The target is ribonuclease P protein component 2 from Archaeoglobales.

Target sequence, possibly one domain of the protein: MKRLPPSLRHRKRYIAFRIIGLRTSDRTSDQSENIKKVAHKLMENLISLFGEVGLTNSSVWIEYMENEYGIIRCSNESLDKVMIAFSLISEIDGVKVLPITLGVSGTIKRCKMKYLKGGVESANATDGL

Starting nanobody, numbered sequentially along the chain: QVQLQESGGGLVQPGGSLRLSCAASGFTSSIISMGWFRQAPGKEREFVAASSLLVDLTNYADSVKGRFTISTDNAKNTVYLQMNSLNSGDTAVYYCAANTRGLGPSTSPDDYDYWGQGTQVTVSS

The two are predicted to dock like this:
Amino acid sequence: MKRLPPSLRHRKRYIAFRIIGLRTSDRTSDQSENIKKVAHKLMENLISLFGEVGLTNSSVWIEYMENEYGIIRCSNESLDKVMIAFSLISEIDGVKVLPITLGVSGTIKRCKMKYLKGGVESANATDGL
Amino acid sequence: QVQLQESGGGLVQPGGSLRLSCAASGFTSSIISMGWFRQAPGKEREFVAASSLLVDLTNYADSVKGRFTISTDNAKNTVYLQMNSLNSGDTAVYYCAANTRGLGPSTSPDDYDYWGQGTQVTVSS
């Protein structure tokens, strides 16, 4: 059986982000737990703002997280809704946080290079383009 | 070792019922949602049903709404699919899927990062 050509698949968008104040203590186990926590808050906000259909249609995926930084994948059609829902995350585990969108790209490679290059070892993840 | 194990498939007459189970084991990441896909010979894998494990939210393909019910046992990391009023169009291999990064319950197979081996369901007259 032949696969459908790539041109019939929906285009993806990648949102580089930082959540200032996010607790990070152990690098490996904390990444998985933080993905769950951010996913849960993002799900709550998407449902609250746009209904359950908004969540099921957004195709949202947390591609990875490291420390306070990460990448959210979503469909092109849901980009604005996802960015709004992300911006409204105000606390995680009762601790106040500040979500920041660093930039948006069409591929993970460009997203990391433009917005996260050197970000693991520096306070500024934006490359200043 | 990460595994999704399906069970409950088999041969059934039209109008009959089956209950599929899928148990997740060996996961170090929290599972966010689980679901069911199916694939008939010569066809693409298609969405059947999915459920979030974090919020009370389910999603069904139009072709199974009202006939199939998805449910979860979060304490056991297990998802179930109750299939009623089966017809020949439901004959397929049924695959369990899970995601640890997607918000789900998504209809796209690309949004699931773990898959089971599949269990055959055959509806024969």

All structures and binding outcomes here are computational predictions, and none comes from an assay.

## Candidate 1

The edits are G to S at position 102 and L to I at position 103, in the binder's CDR3. Predicted affinity falls relative to the starting design, which remains the current lead.

Binder L103 sits against a hydrophobic patch of target A39, L42, M43, L55 and V60, and forms a backbone hydrogen bond with V60. The edited binder cannot be placed reliably. Serine may crowd the space beside this patch, or isoleucine may fit it poorly.

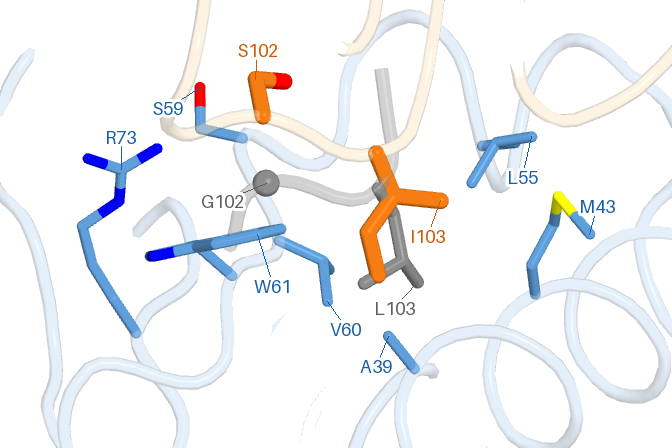
G to S at position 102 and L to I at position 103, with old side chains gray, new ones orange, and target residues including M43, V60 and W61 blue. Here and below, any dashes link polar atoms that lie close in one sampled model; the text follows the consensus of the predictions, so the two can differ.

## Candidate 2

CDR3 receives L to V at position 103 and S to Q at position 106. The modelled interface improves, and this becomes the current lead.

Valine keeps leucine's hydrophobic partners and backbone bond. Binder S106 has no consistent contact, whereas the longer Q106 hydrogen bonds to target S58 and the backbone of S59. Binder D111 also settles against target S59. The added polar contacts are a plausible explanation, although neither edit is tested alone.

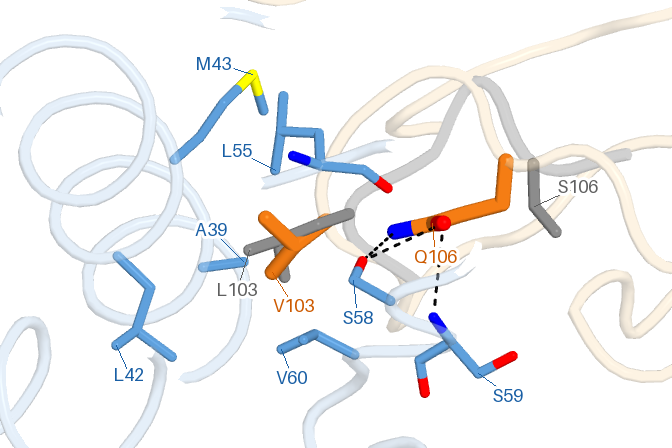
L to V at position 103 and S to Q at position 106, with target M43, S58, S59 and V60.

## Candidate 3

With V to Y at position 103 and D to L at position 111, both in CDR3, predicted affinity falls sharply.

In the current lead, V103 occupies the hydrophobic patch, while D111 hydrogen bonds to target S59 and forms a salt bridge with target R73. No dependable binding arrangement emerges after the edits. Tyrosine may be too large for the patch, and leucine cannot supply either of aspartate's polar interactions.

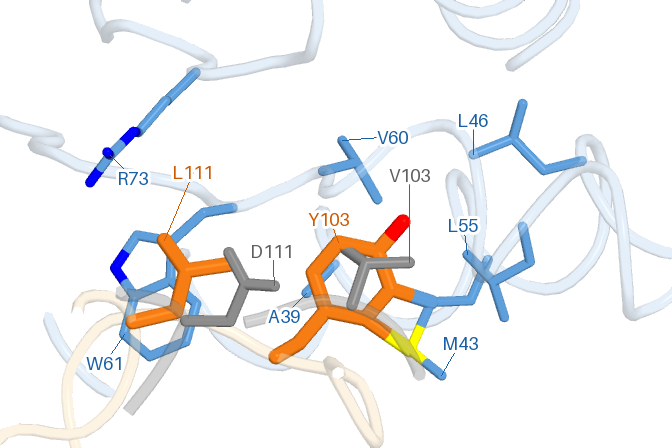
V to Y at position 103 and D to L at position 111, near target M43, V60 and R73.

## Candidate 4

This CDR3 pair is G to L at position 102 and D to R at position 113. It is far inferior by the score.

Binder G102 grazes target A39, V60 and W61, and binder D113 rests on W61. The model cannot settle on a complex for the replacements. Leucine could obstruct the loop's close approach, while arginine adds length and reverses a charge.

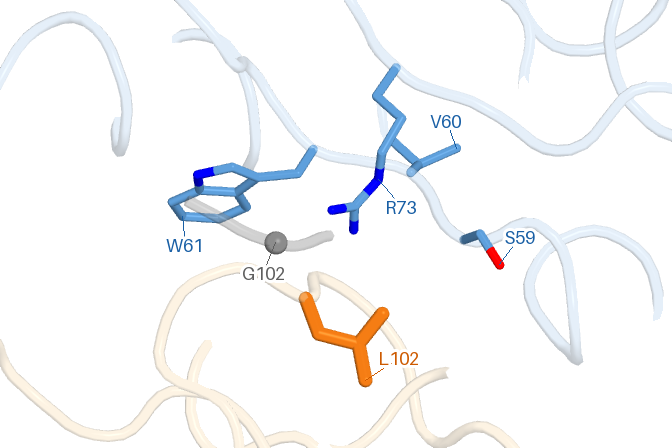
G to L at position 102, beside target S59, V60, W61 and R73.

## Candidate 5

Next come T to H at position 107 and D to Y at position 111, again in CDR3. By the model, the result is much less likely to bind.

Binder T107 only brushes target N57, so the more obvious cost is removing the charge that pairs with target R73. That is an inference, since the new placement is too uncertain to interpret and histidine could also interfere.

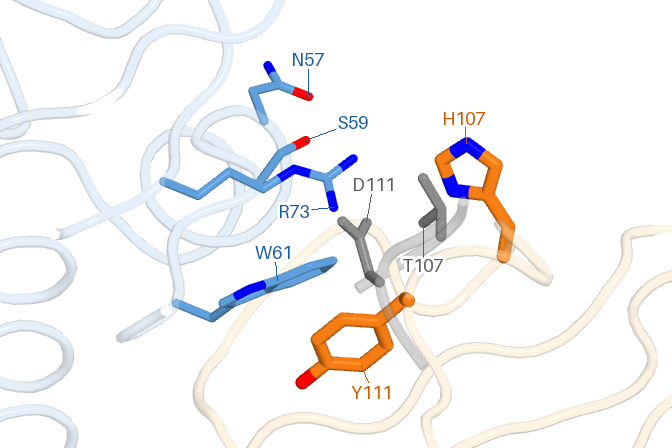
T to H at position 107 and D to Y at position 111, with target N57, S59 and R73.

## Candidate 6

In CDR2, the edits are S to N at position 52 and L to V at position 57. The modelled interface deteriorates.

Binder N52 meets target M43 more fully than serine does, and binder V57 retains leucine's contact with target E52. However, binder V103 loses target L42. Extra contact in CDR2 may come at the expense of how CDR3 sits.

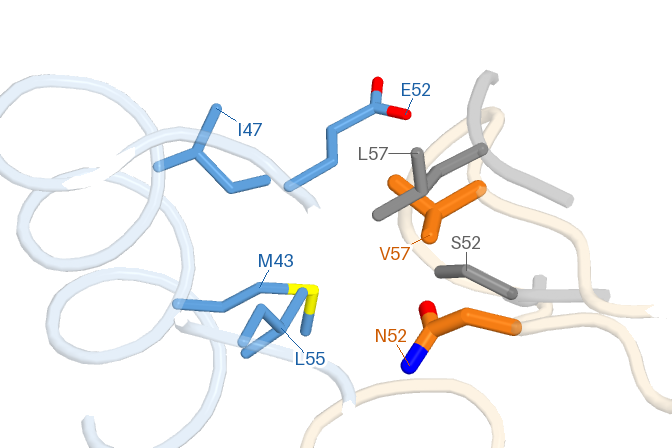
S to N at position 52 and L to V at position 57, facing target M43, I47 and E52.

## Candidate 7

Here L to G at position 57 in CDR2 accompanies G to L at position 104 in CDR3. Predicted affinity falls steeply.

Beforehand, binder L57 leans on target E52, and binder G104 lightly touches target M43 and L55. Afterwards there is no trustworthy pose. One edit removes a contacting side chain, and the other adds bulk where there may be little room.

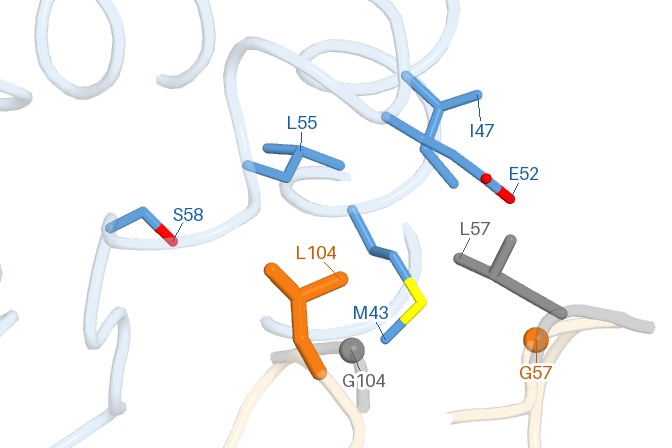
L to G at position 57 and G to L at position 104, near target M43, E52 and L55.

## Candidate 8

The edits are I to L at position 32 in CDR1 and D to W at position 110 in CDR3. This candidate is superior by the score and becomes the current lead.

Binder I32 only skims target K36 and A39, whereas L32 packs against K36, whose long side chain offers a nonpolar surface. Binder D110 has a salt bridge to target K12 and a backbone hydrogen bond to target R73. W110 trades these for glancing contacts with target L8, W61 and R73, which hardly explains a gain. The CDR1 packing, or a new bond from binder Q106 to the target S58 backbone, may compensate.

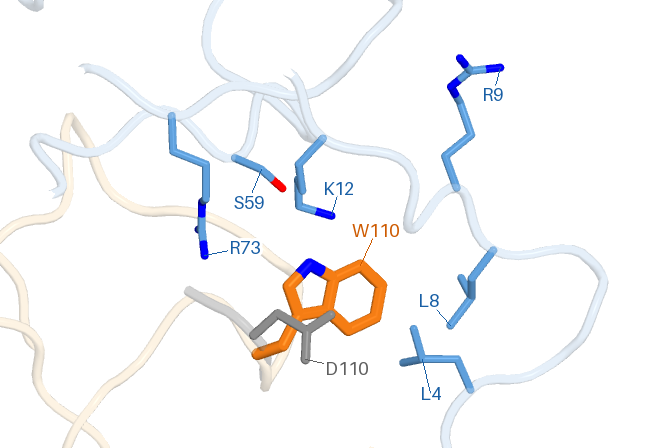
D to W at position 110, among target L8, K12 and R73.

## Candidate 9

This candidate combines S to W at position 30 in CDR1 with L to F at position 57 in CDR2. Predicted affinity is essentially unchanged, and neither edit is kept.

Binder W30 retains serine's contact with target K36, adds packing on target S32, and hydrogen bonds to target S32 and E33. Binder F57 reaches target I47 and L55 as well as E52. The contacts do not explain why this larger footprint brings no benefit.

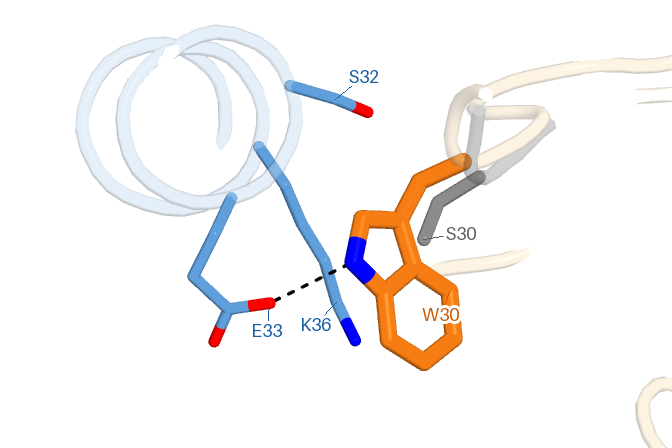
S to W at position 30, beside target S32, E33 and K36.

## Candidate 10

CDR3 takes S to A at position 108 and D to N at position 111. The result is less likely to bind, by the model.

Neither residue at binder position 108 engages the target consistently. Binder N111 hydrogen bonds to target S59 and R73 and touches W61, but a neutral amide cannot keep the salt bridge. Binder Q106 also exchanges bonds to target L55 and S58 for one to the V60 backbone. The lost charge is a likely contributor.

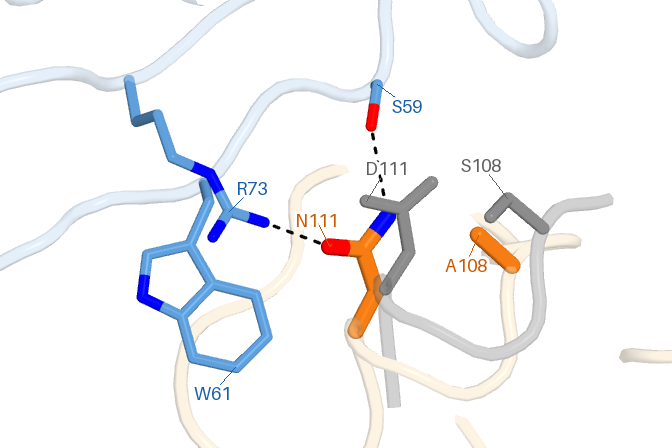
S to A at position 108 and D to N at position 111, with target S59, W61 and R73.

## Candidate 11

With L to Y at position 57 and N to H at position 59, both in CDR2, the modelled interface deteriorates badly.

Binder L57 contacts target E52, and binder N59 lies at the edge of target T56. Their replacements yield no credible complex. Phenylalanine is tolerated at position 57 in candidate 9, so ring size alone is a weak explanation. The tyrosine hydroxyl or the histidine may be responsible.

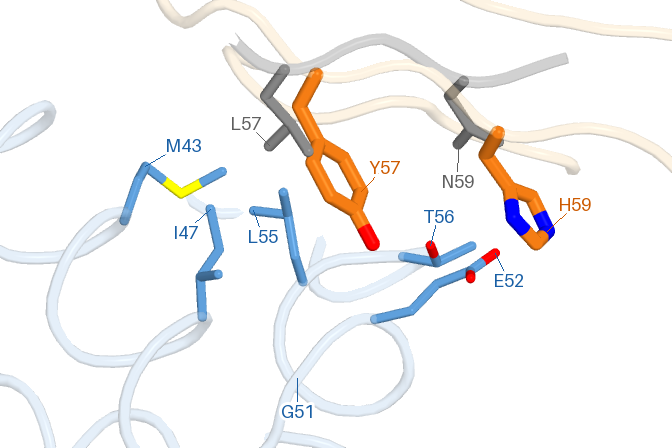
L to Y at position 57 and N to H at position 59, near target E52, L55 and T56.

## Candidate 12

Two earlier edits are recombined: L to G at position 57 and D to R at position 113. The pair is far inferior by the score.

The original side chains rest on target E52 and W61 respectively, and the new binder has no well-defined placement. Each edit has now appeared in two large predicted losses, which casts suspicion on both without isolating either.

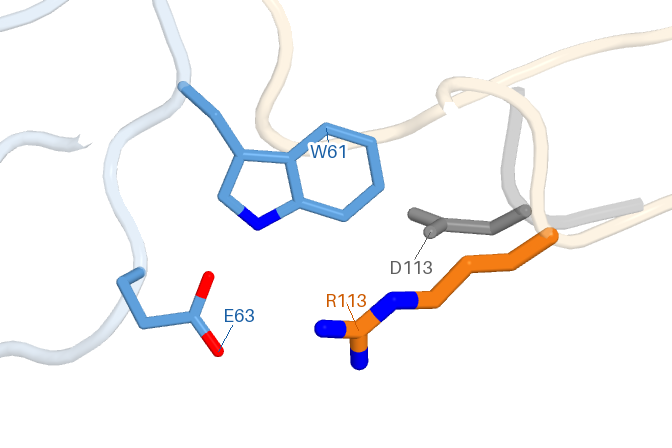
D to R at position 113, next to target W61 and E63.

## Candidate 13

The edits are L to F at position 32 in CDR1 and L to T at position 54 in CDR2. Predicted affinity falls a long way.

Binder F32 loses leucine's packing on target K36. Binder L54 spans target K36, H40 and M43 along one helix face, but the shorter, more polar threonine scarcely reaches M43. In CDR3, R101 loses packing on target I62 and its bond to the E63 backbone, and V103 loses target L42. Poorer contact with the helix may therefore unsettle the neighbouring loop.

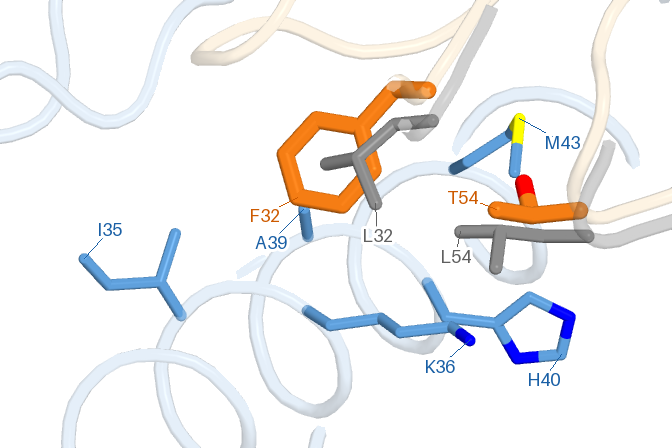
L to F at position 32 and L to T at position 54, against target K36, H40 and M43.

## Candidate 14

Two CDR3 residues revert, with Q to S at position 106 and W to D at position 110. The modelled interface deteriorates.

Binder Q106 hydrogen bonds to target L55, S58 and S59, whereas serine merely brushes target T56. Binder D110 does not recover its salt bridge with target K12, and binder T107 loses a bond to target N57. Binder V103 and D111 gain some packing, but the missing hydrogen bonds appear to matter more.

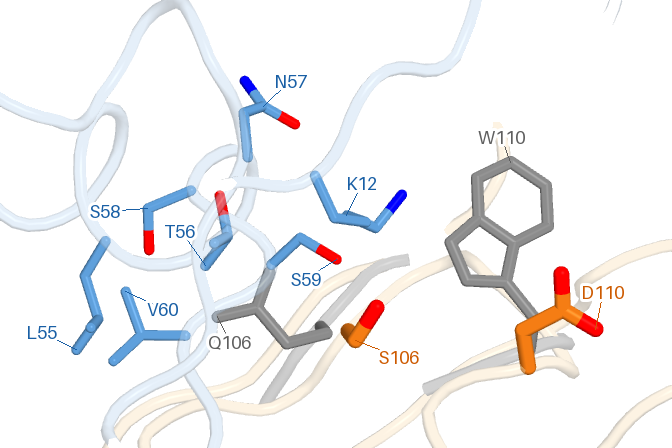
Q to S at position 106 and W to D at position 110, with target K12, T56, S58 and S59.

## Candidate 15

This CDR3 candidate carries V to M at position 103 and D to Y at position 111. The model finds it much less likely to bind.

No reliable structure is available to show the new contacts. Methionine is hydrophobic but longer and more flexible than valine, so it may suit the patch around target M43 less well. Tyrosine again removes the charge facing target R73, which could itself account for the loss.

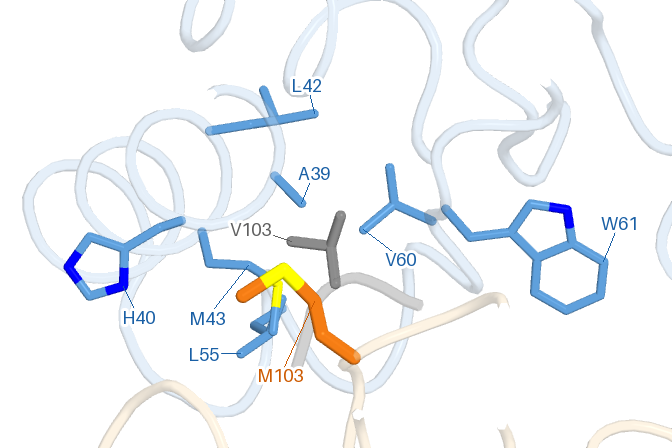
V to M at position 103, among target A39, L42, M43 and V60.

## Candidate 16

Here S to K at position 30 in CDR1 joins V to L at position 103 in CDR3. Predicted affinity falls markedly.

Binder K30 still contacts target K36, but now brings two positive charges together. Binder L103 keeps valine's partners and adds target L55. Nearby, binder P105 gains contact with target T56, while binder Q106 and T107 lose bonds to the target S58 backbone and N57 respectively. Charge repulsion and a shifted loop are both plausible causes.

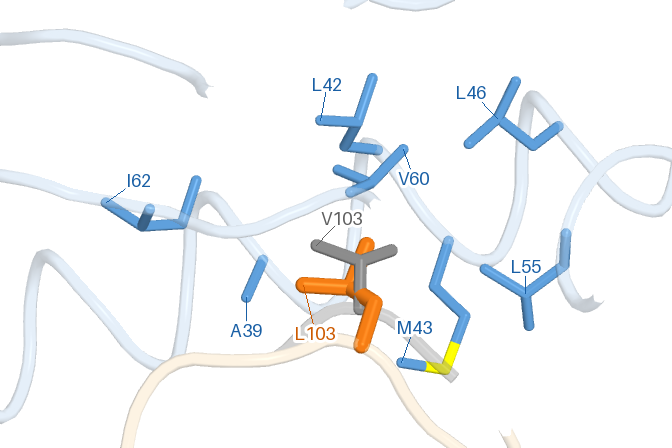
V to L at position 103, among target L42, M43, L55 and V60.

## Candidate 17

The edits are L to N at position 57 in CDR2 and Y to E at position 112 in CDR3. Predicted affinity rises, making this the current lead.

Where leucine simply rests on target E52, binder N57 hydrogen bonds to that residue's backbone and to target T56, and packs against target L55. An amide seems well suited to this partly polar surface. Binder Y112 only grazes target W61, and E112 makes no lasting contact.

Elsewhere, binder V55 gains target I47 and binder N99 gains target W61. Binder Q106 swaps its bonds to target L55 and S58 for one to the V60 backbone. Either edit could contribute to these shifts.

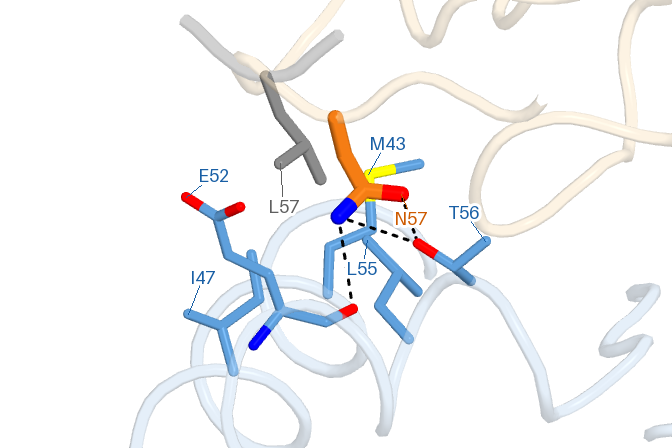
L to N at position 57, with target E52, L55 and T56.

## The resulting design

Candidate 17 is the best overall, far superior to the start by the score and with a confidently predicted interface. It carries I to L at position 32, L to N at position 57, L to V at position 103, S to Q at position 106, D to W at position 110 and Y to E at position 112.

Final sequence: QVQLQESGGGLVQPGGSLRLSCAASGFTSSILSMGWFRQAPGKEREFVAASSLLVDNTNYADSVKGRFTISTDNAKNTVYLQMNSLNSGDTAVYYCAANTRGVGPQTSPWDEDYWGQGTQVTVSS

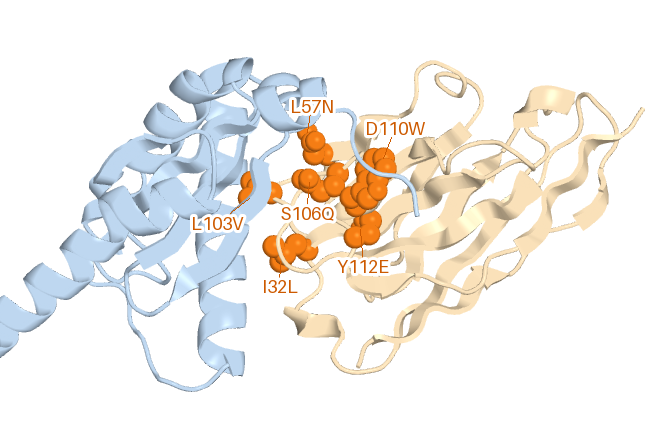
The whole final complex, with the target pale blue, the binder pale orange, and side chains that differ from the start as orange spheres.

The predictions favor a CDR3 that lies along the target's strand, with binder R101 and V103 forming backbone hydrogen bonds to target I62 and V60. They favor a compact aliphatic residue at 103 for the hydrophobic patch, glycines on either side, a long polar side chain at 106, and aspartate at 111 opposite target R73. Against the target helices, they favor leucines at binder positions 32 and 54, valine at 55, and a small hydrogen-bonding amide at 57.

Because the edits come in pairs, individual preferences remain inferences. The predictions argue against replacing the binder's glycines at 102 and 104, removing the charge at 111, weakening the packing at 32 and 54, or placing positive charges at 30 and 113. Extra aromatic contact at the rim does not necessarily raise predicted affinity.